# A minibinder against a TRZ/ATZ family protein

Picture a lysine on a loop, the only positively charged side chain in the site we are looking at. Near it lie a pair of glycines, and beyond them a patch of isoleucines and valines on β-strands. This surface belongs to our target, a TRZ/ATZ family protein from Eubacteriales, or possibly one domain of it.

Here is the target: MIKVDTKDIEILKTLNAGDIVSISGTIYTARDAAHKKIFALMKDNEPLPFPLQNSFVYYTGATPAKDGEPYGSCGPTTSKRMDVYTPDMLDAGLKGIIGKGARTRAVVDAIKRNGAVYFVAIGGAGAFYKSAIKSAEVIAFPELLSEAVTKLEVEGFECVVGVDSKGNDIFNK

And here is the starting design, a helical minibinder of 68 residues: SKADEELKAAIRVLIPMIREAAKQGEGEGSFEFLLAVLEANAKKHPRVERDLSTELRRLRRVVDRAAQ

Structure prediction before any mutation:
């Protein structure tokens, strides 16, 4: 298992599409509503409420956490719905993206030009991903409830490289 | 070898996750794609393919039924 530490951005350029990886470190959650709010701030040149530069974003909105657990079941949501926002986020310094399903060419091109990586998590496996989460803290848009931007610390988040930093794409062979 | 053991461990972690996703009827077929990735990885390493062939064939049947 190739180990990816979210603090080690330089490892991203060594990954190849189809690689099986284990991600550990800080990941921020954002799905549809959070992306819309982030994009609006970016268009207005307003400060973002979380560090986008060199960050990893996971497209998820968890179920409620059980007592004593830091986070709920958190399977990936459909990445293509974020495609309209994604090139601008990558151009602003986002480096890691975790979701499910294929991306449009505009997103693949933005991944390549920014040396980023798109990871594919397993849809329907949210209970497995919950066990990788060691802590969770809502840091932006708490009014979005399950879609609030949440800072996660993860250990052993297993997924596959969908699009590598060279633009190779497992969905477009 | 150490590389073979690491790849087997990686595939074994993902097998139950893909199985669960297939049983949930996850709509976009991402579990099918990820299984194909696991099969391709195992095939490049003869010892890994040999050791995991039964597990991967069983998983393939589950995934194929879910895709119907």
């Amino acid at each position: 298992m190739i180990k990816v530490d979210t603090k080690d951005i330089e490892i991203l350029k060594t990954l190849n599409a189809g690689d099986i990886v284990s991600i550990s470190g800080t990941i921020y959650t954002a799905r549809d509503a959070a992306h819309k709010k982030i994009f609006a701030l970016m268009k207005d040149n307003e400060p973002l409420p979380f560090p986008l530069q060199n960050s990893f974003v996971y497209y998820t909105g968890a179920t409620p956490a059980k007592d004593g657990e830091p986070y709920g079941s958190c399977g990936p949501t459909t990445s293509k719905r974020m495609d309209v926002y994604t090139p601008d986020m990558l151009d602003a310094g986002l480096k890691g993206i975790i979701g499910k399903g294929a991306r449009t060419r505009a997103v693949v091109d933005a991944i390549k030009r920014n040396g980023a990586v798109y990871f594919v998590a397993i849809g329907g496996a949210g209970a497995f991903y919950k066990s990788a989460i060691k802590s969770a803290e809502v840091i932006a848009f708490p009014e979005l409830l399950s879609e609030a931007v949440t800072k996660l610390e993860v250990e052993g988040f297993e997924c596959v490289v969908g699009v590598d930093s060279k633009g190779n794409d497992i969905f477009n062979k | 070898s150490k590389a073979d053991e690491e790849l087997k461990a990686a595939i074994r972690v993902l097998i139950p996750m893909i199985r669960e996703a297939a049983k949930q009827g996850e709509g976009e077929g991402s579990f099918e794609f990820l299984l194909a990735v696991l099969e391709a990885n195992a095939k490049k390493h003869p010892r890994v393919e040999r050791d995991l062939s039964t597990e991967l064939r069983r998983l393939r049947r589950v995934v194929d039924r879910a895709a119907q």

Nothing here is measured at the bench: the structures are models, and every effect on binding comes from a calculation. Each trial makes one substitution in the binder and compares it with the baseline, meaning the best design so far.

## The loop beside Lys100

We begin with Glu26Gln, which is predicted to be very harmful. Glu26, in the loop between the binder's first two helices, forms a salt bridge with the target's Lys100 and rests against Gly123 and Gly124. With glutamine, the model can no longer place the binder reliably. Glutamine keeps the shape and drops the charge, so the negative charge appears to matter here.

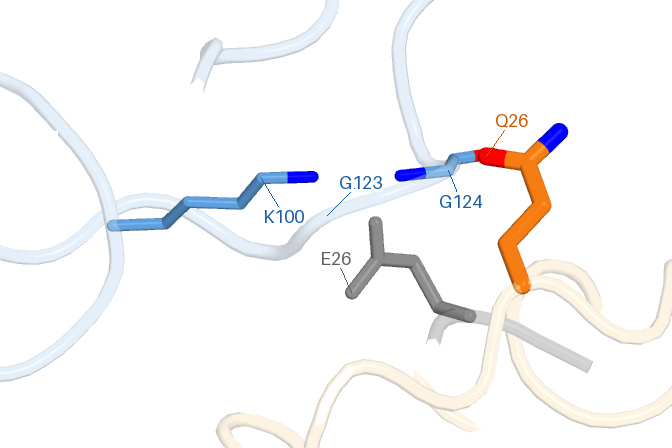
Glu26Gln beside the target's Lys100, Gly123 and Gly124, with the old side chain in gray, the new one in orange and target residues in blue. Dashes in these pictures mark polar contacts in a single prediction; the text counts only contacts that most of the models share.

At the same position, Glu26Asp is predicted to be helpful. Aspartate keeps the salt bridge to Lys100 and the contact with Gly123. It gives up Gly124, which the binder's Ala21 now reaches. Perhaps the shorter side chain lets this region settle closer while still supplying the charge. Asp26 enters the baseline.

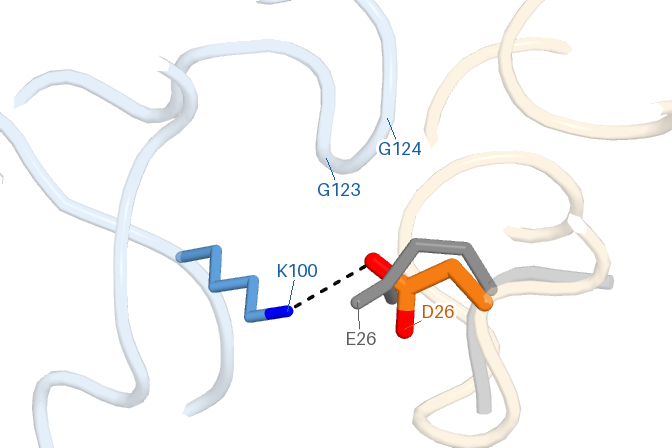
Glu26Asp with the target's Lys100, Gly123 and Gly124.

## The hydrophobic patch and its rim

Now move to helix 2, where Leu34Lys is predicted to do severe harm. Leu34 nestles among the target's Val120, Ile122 and Val160, and the lysine variant has no dependable bound arrangement. The likely reason is that burying a charge among nonpolar side chains strips away its water and offers nothing in return.

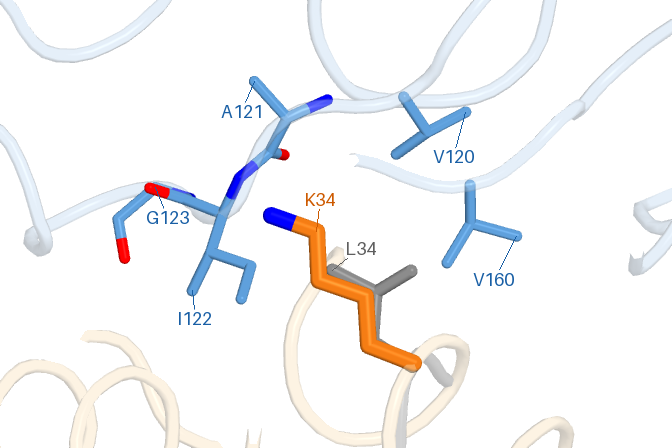
Leu34Lys, laid onto the earlier design's pose, with the target's Val120, Ile122 and Val160.

Pro16Ala, in helix 1, comes out as helpful in the prediction. Both residues touch the target's Phe128, so the changes lie elsewhere. The binder's Ile11 gains the target's Ile20, Ser30 gains Phe171 and Val37 gains Val160. Meanwhile Ala10 leaves Ile20, Val13 leaves Met1, and the Asp26 salt bridge drops out of this model. Proline lacks the backbone NH a helix needs, so alanine plausibly makes helix 1 more regular. We carry Ala16 forward.

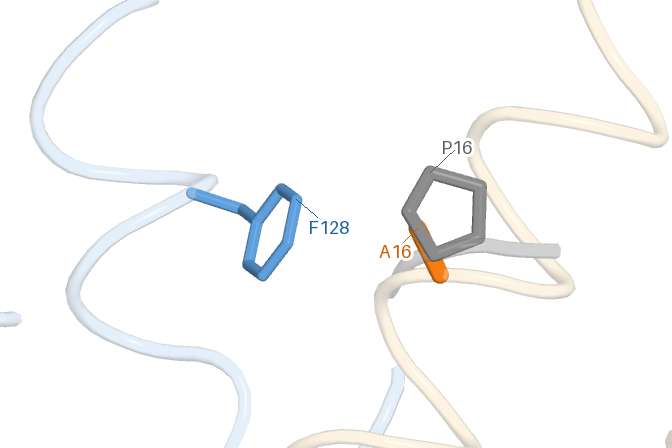
Pro16Ala next to the target's Phe128.

The prediction for Leu14Val is that it is harmful. From helix 1, Leu14 lies against the target's Ile20, Ile122 and Glu158. Valine only grazes the two isoleucines, and the binder's Ile11 also loses Ile20. Valine is just as nonpolar in character, so the trouble is probably its shorter reach, perhaps along with its poorer fit to a helix.

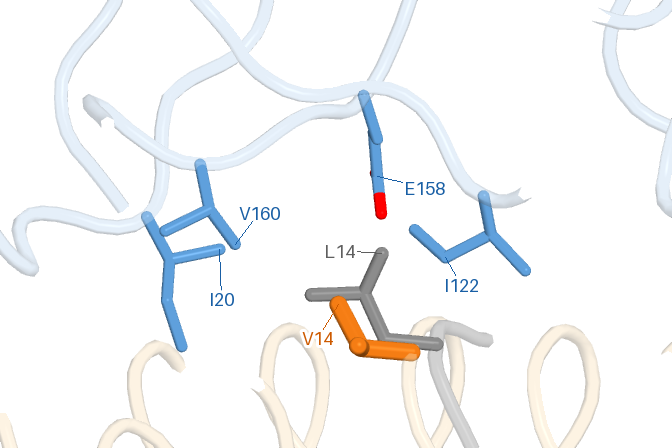
Leu14Val with the target's Ile20, Ile122, Glu158 and Val160.

Back on helix 2, Leu34Ala is also predicted to be harmful. Where leucine meets the target's Val120, Ile122 and Val160, alanine just brushes Ile122. The binder's Ser30 loses Phe171 and Val37 loses Ile170, and the return of the Asp26 salt bridge does not compensate. A methyl group seems too small to fill this space, though it costs less than lysine's charge.

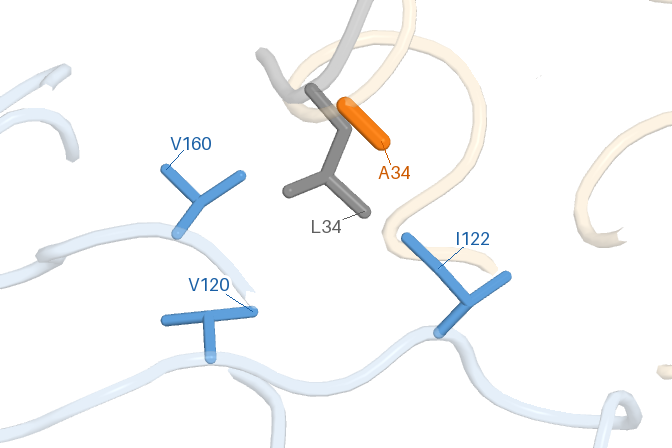
Leu34Ala facing the target's Val120, Ile122 and Val160.

Further along that helix, the model finds Asn41Leu strongly harmful. Asn41 makes a hydrogen bond to the backbone of the target's Gly18 and leans on Ile20. With leucine, no trustworthy complex emerges. You might expect leucine to suit a neighbouring isoleucine, but it cannot make that hydrogen bond, and it may leave a backbone polar group covered and unpaired.

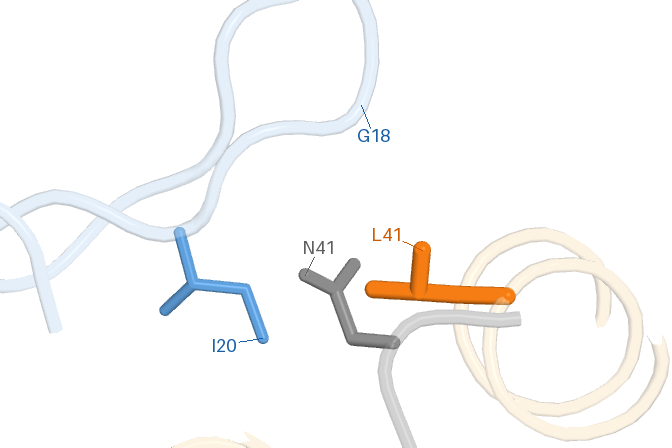
Asn41Leu near the target's Gly18 and Ile20.

## Glu158, the glycine pair and the binder's periphery

Val13Arg is predicted to help. Val13, on helix 1, simply touches the target's Glu158. Arginine keeps that contact and adds a salt bridge to it, while the binder's Ser30 loses Phe171. The new charge pair is the natural explanation: valine has nothing to offer a carboxylate, and arginine does. The baseline now includes Arg13.

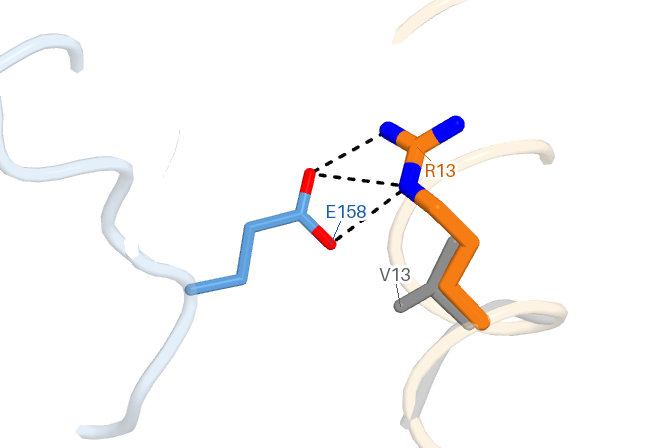
Val13Arg alongside the target's Glu158.

With Leu35Ala, the prediction is harmless, essentially no change. Neither leucine nor alanine holds a lasting contact with the target from this spot on helix 2. Notice that the same substitution is costly one residue earlier, presumably because position 34 points into the patch. The baseline keeps Leu35.

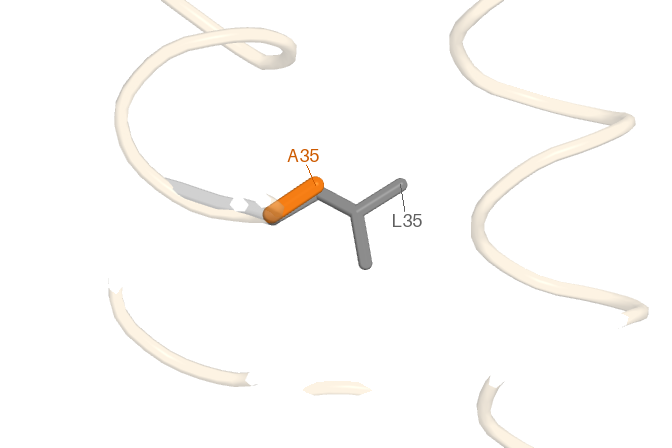
Leu35Ala, with no target residue near enough to draw.

Next comes Ala21Glu, predicted to be harmful. Ala21, on helix 1, sits against the target's Gly124, and glutamate meets Gly123 instead. Other contacts go missing: the binder's Leu14 with Glu158, Glu20 with Phe128, and Asp26 with Gly124. Glycines let a partner come right up to the backbone, and a long, charged side chain may obstruct that approach.

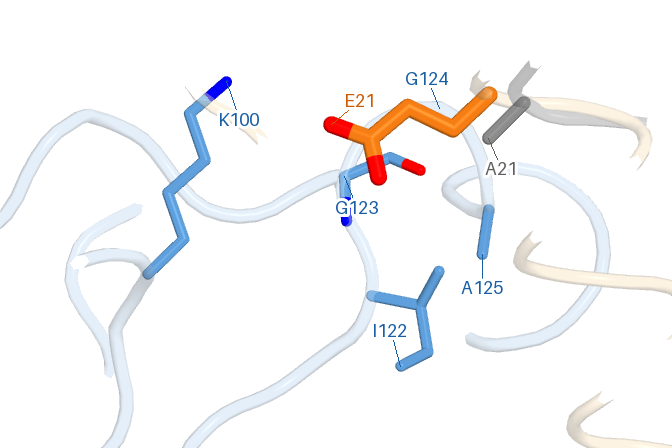
Ala21Glu with the target's Lys100 and the stretch from Ile122 to Ala125.

Lys43Arg, on helix 2, is harmless by the calculation, leaving things about level. Neither side chain engages the target consistently, and the charge is conserved. The binder's Asp26 loses a contact with Gly124, at no evident cost. Lys43 stays.

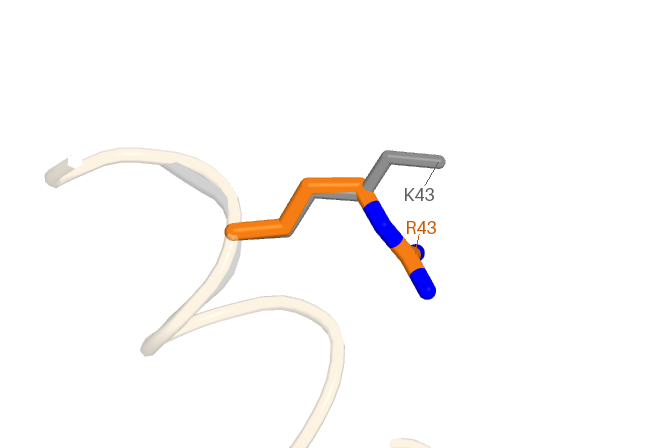
Lys43Arg, with no target residue within drawing range.

For Phe31His we again get a harmless prediction, with no real gain. Phe31, early in helix 2, only skims the target's Ile122 and Gly123, whereas histidine forms a hydrogen bond to the Gly123 backbone. Why does that buy nothing? Possibly the bond merely replaces one made with water. We keep phenylalanine.

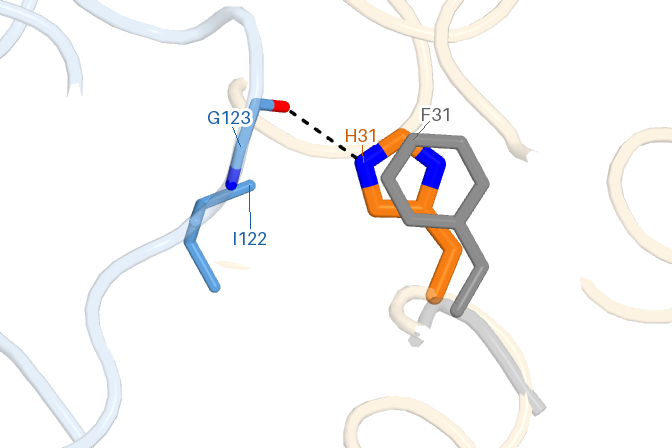
Phe31His beside the target's Ile122 and Gly123.

Arg47Glu reverses a charge, and it is predicted to be harmless, making little difference either way. This residue is on helix 3, and neither version keeps in touch with the target. Charge apparently counts for little without a partner nearby. The baseline is unchanged.

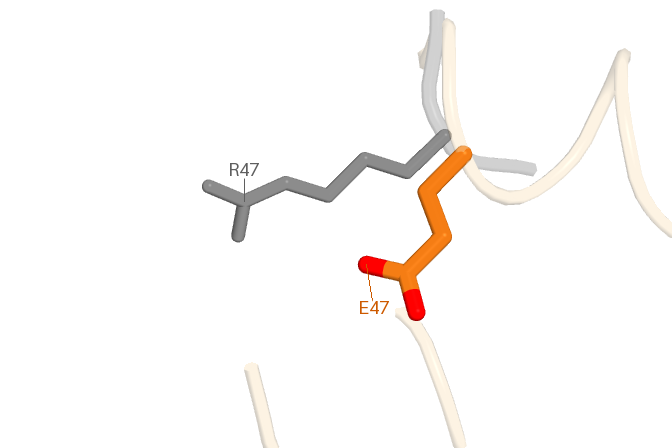
Arg47Glu, with no target residue close enough to show.

## From the strands to the Gly123–Gly124 loop

Leu34Val is predicted to be harmless, roughly matching the baseline. Valine holds on to the target's Ile122 and Val160 but loses Val120, and the binder's Leu14 loses Ile20. Set this beside lysine and alanine, and position 34 seems to need a nonpolar side chain of moderate bulk, with some latitude in shape. Leucine remains.

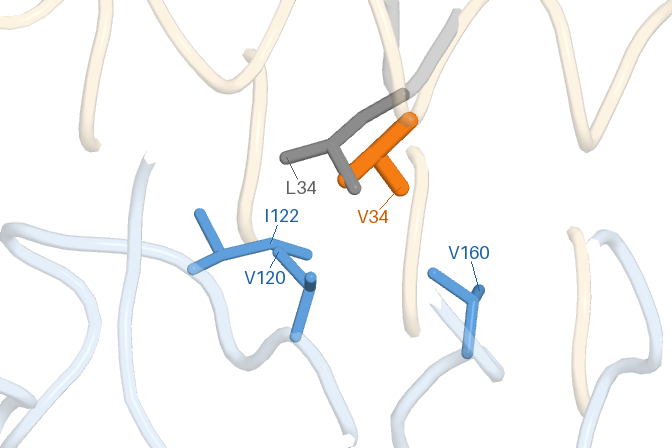
Leu34Val among the target's Val120, Ile122 and Val160.

Asp26Glu restores the starting residue, and the predicted effect is harmless, close to neutral. In the current baseline, Asp26 has its salt bridge to the target's Lys100, touches Gly123 and Gly124, and forms a hydrogen bond to the Gly124 backbone. Glutamate retains only a contact with Gly124. The contacts do not explain the tie, and aspartate's earlier edge may depend on the surrounding sequence. Both acids fare well where glutamine does not, which points to charge more than to one fixed salt bridge. Asp26 stays.

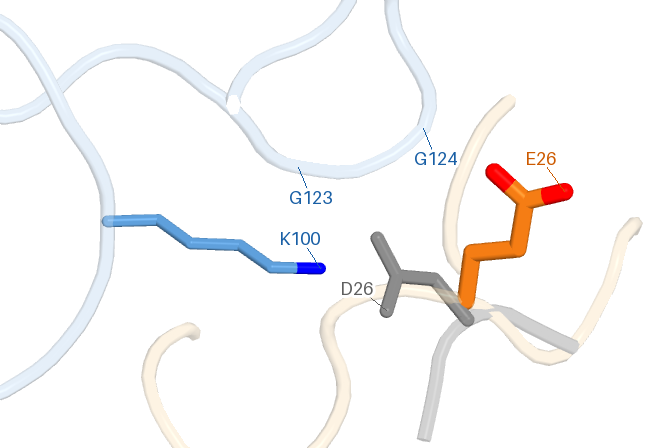
Asp26Glu with the target's Lys100, Gly123 and Gly124.

On helix 2, Leu38Tyr is predicted to be harmful. Leu38 rests on the target's Ile20, but tyrosine finds no lasting partner. The surroundings shift too. The binder's Phe33 picks up Val120 and Ile122, and Ala10 trades Met1 for Ile20, while Ile11 loses Ile20 and Leu14 loses Glu158. That pattern suggests the ring does not fit and disturbs how both helices sit.

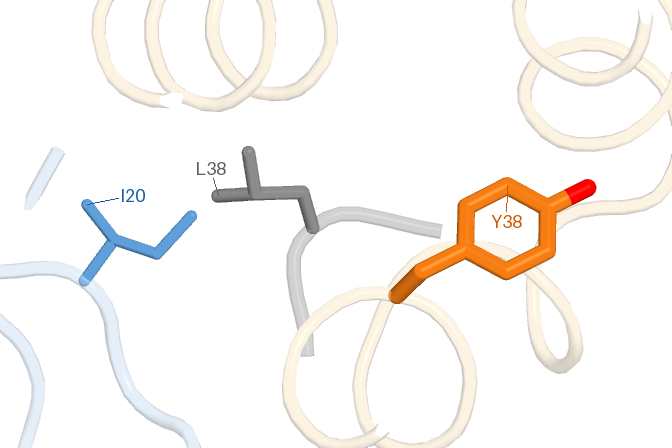
Leu38Tyr near the target's Ile20.

Ala21Gly is predicted to be helpful. Alanine presses on the target's Gly124, while glycine makes only faint contact with Gly123 and Gly124. The binder's Gln24 now reaches Gly124 and Ser30 regains Phe171, though Asp26 loses its packing against Gly124. Glycine usually weakens a helix, but taken with the glutamate result, this suggests that space is tight and less side chain fits better. Gly21 joins the baseline.

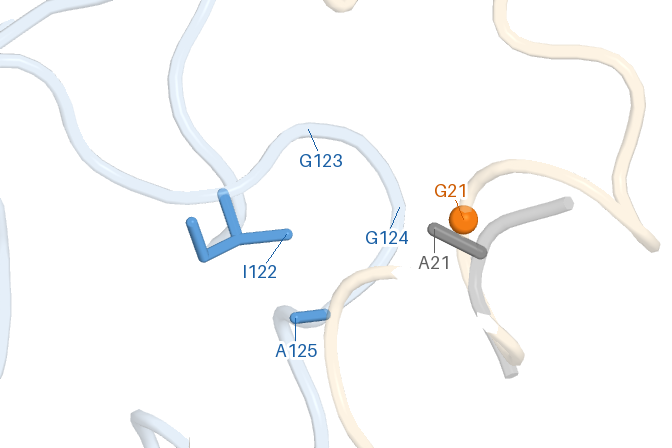
Ala21Gly opposite the target's Ile122, Gly123, Gly124 and Ala125.

## The whole interface

The best design carries Val13Arg/Pro16Ala/Ala21Gly/Glu26Asp. It is predicted to bind far better than the start, and its interface is modelled with confidence.

Here is its sequence: SKADEELKAAIRRLIAMIREGAKQGDGEGSFEFLLAVLEANAKKHPRVERDLSTELRRLRRVVDRAAQ

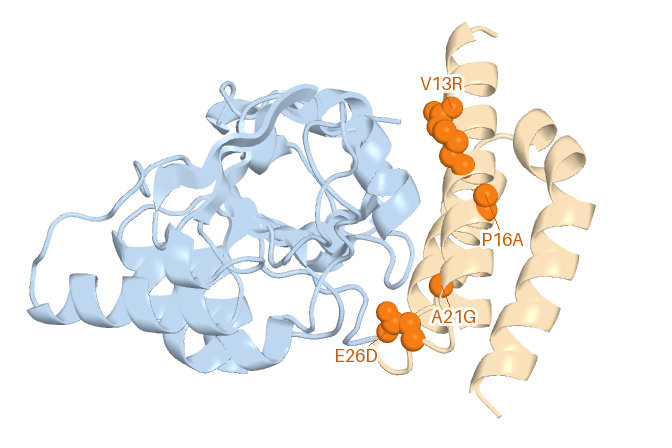
The whole final complex, with the target in pale blue, the binder in pale orange and the side chains that differ from the start as orange spheres.

So what does this target want? At the centre, the predictions favor aliphatic side chains of the right size over its Ile20, Val120, Ile122 and Val160: leucine at binder positions 14 and 38, and leucine or valine at 34. Around them, the binder's Met17 lies against Ile122, Ala125, Phe128 and Tyr129, Phe33 covers Ile170 and Phe171, and Glu28 forms a hydrogen bond with Thr78, although no trial tests those three.

At the rim, the predictions favor matched polar groups: an acid at position 26 near the target's Lys100, arginine at 13 for Glu158, and asparagine at 41 for the Gly18 backbone. They also prefer alanine to proline at 16, and glycine at 21, facing the glycine pair. Positions 31, 35, 43 and 47 tolerate the substitutions tried without gaining from them.

By the same predictions, avoid putting a charge into the hydrophobic patch, shortening Leu14, cutting Leu34 down to alanine, or adding bulk at 21 or 38. And keep the charge at 26 and the hydrogen-bonding side chain at 41, since the modelled complex becomes unreliable without either one.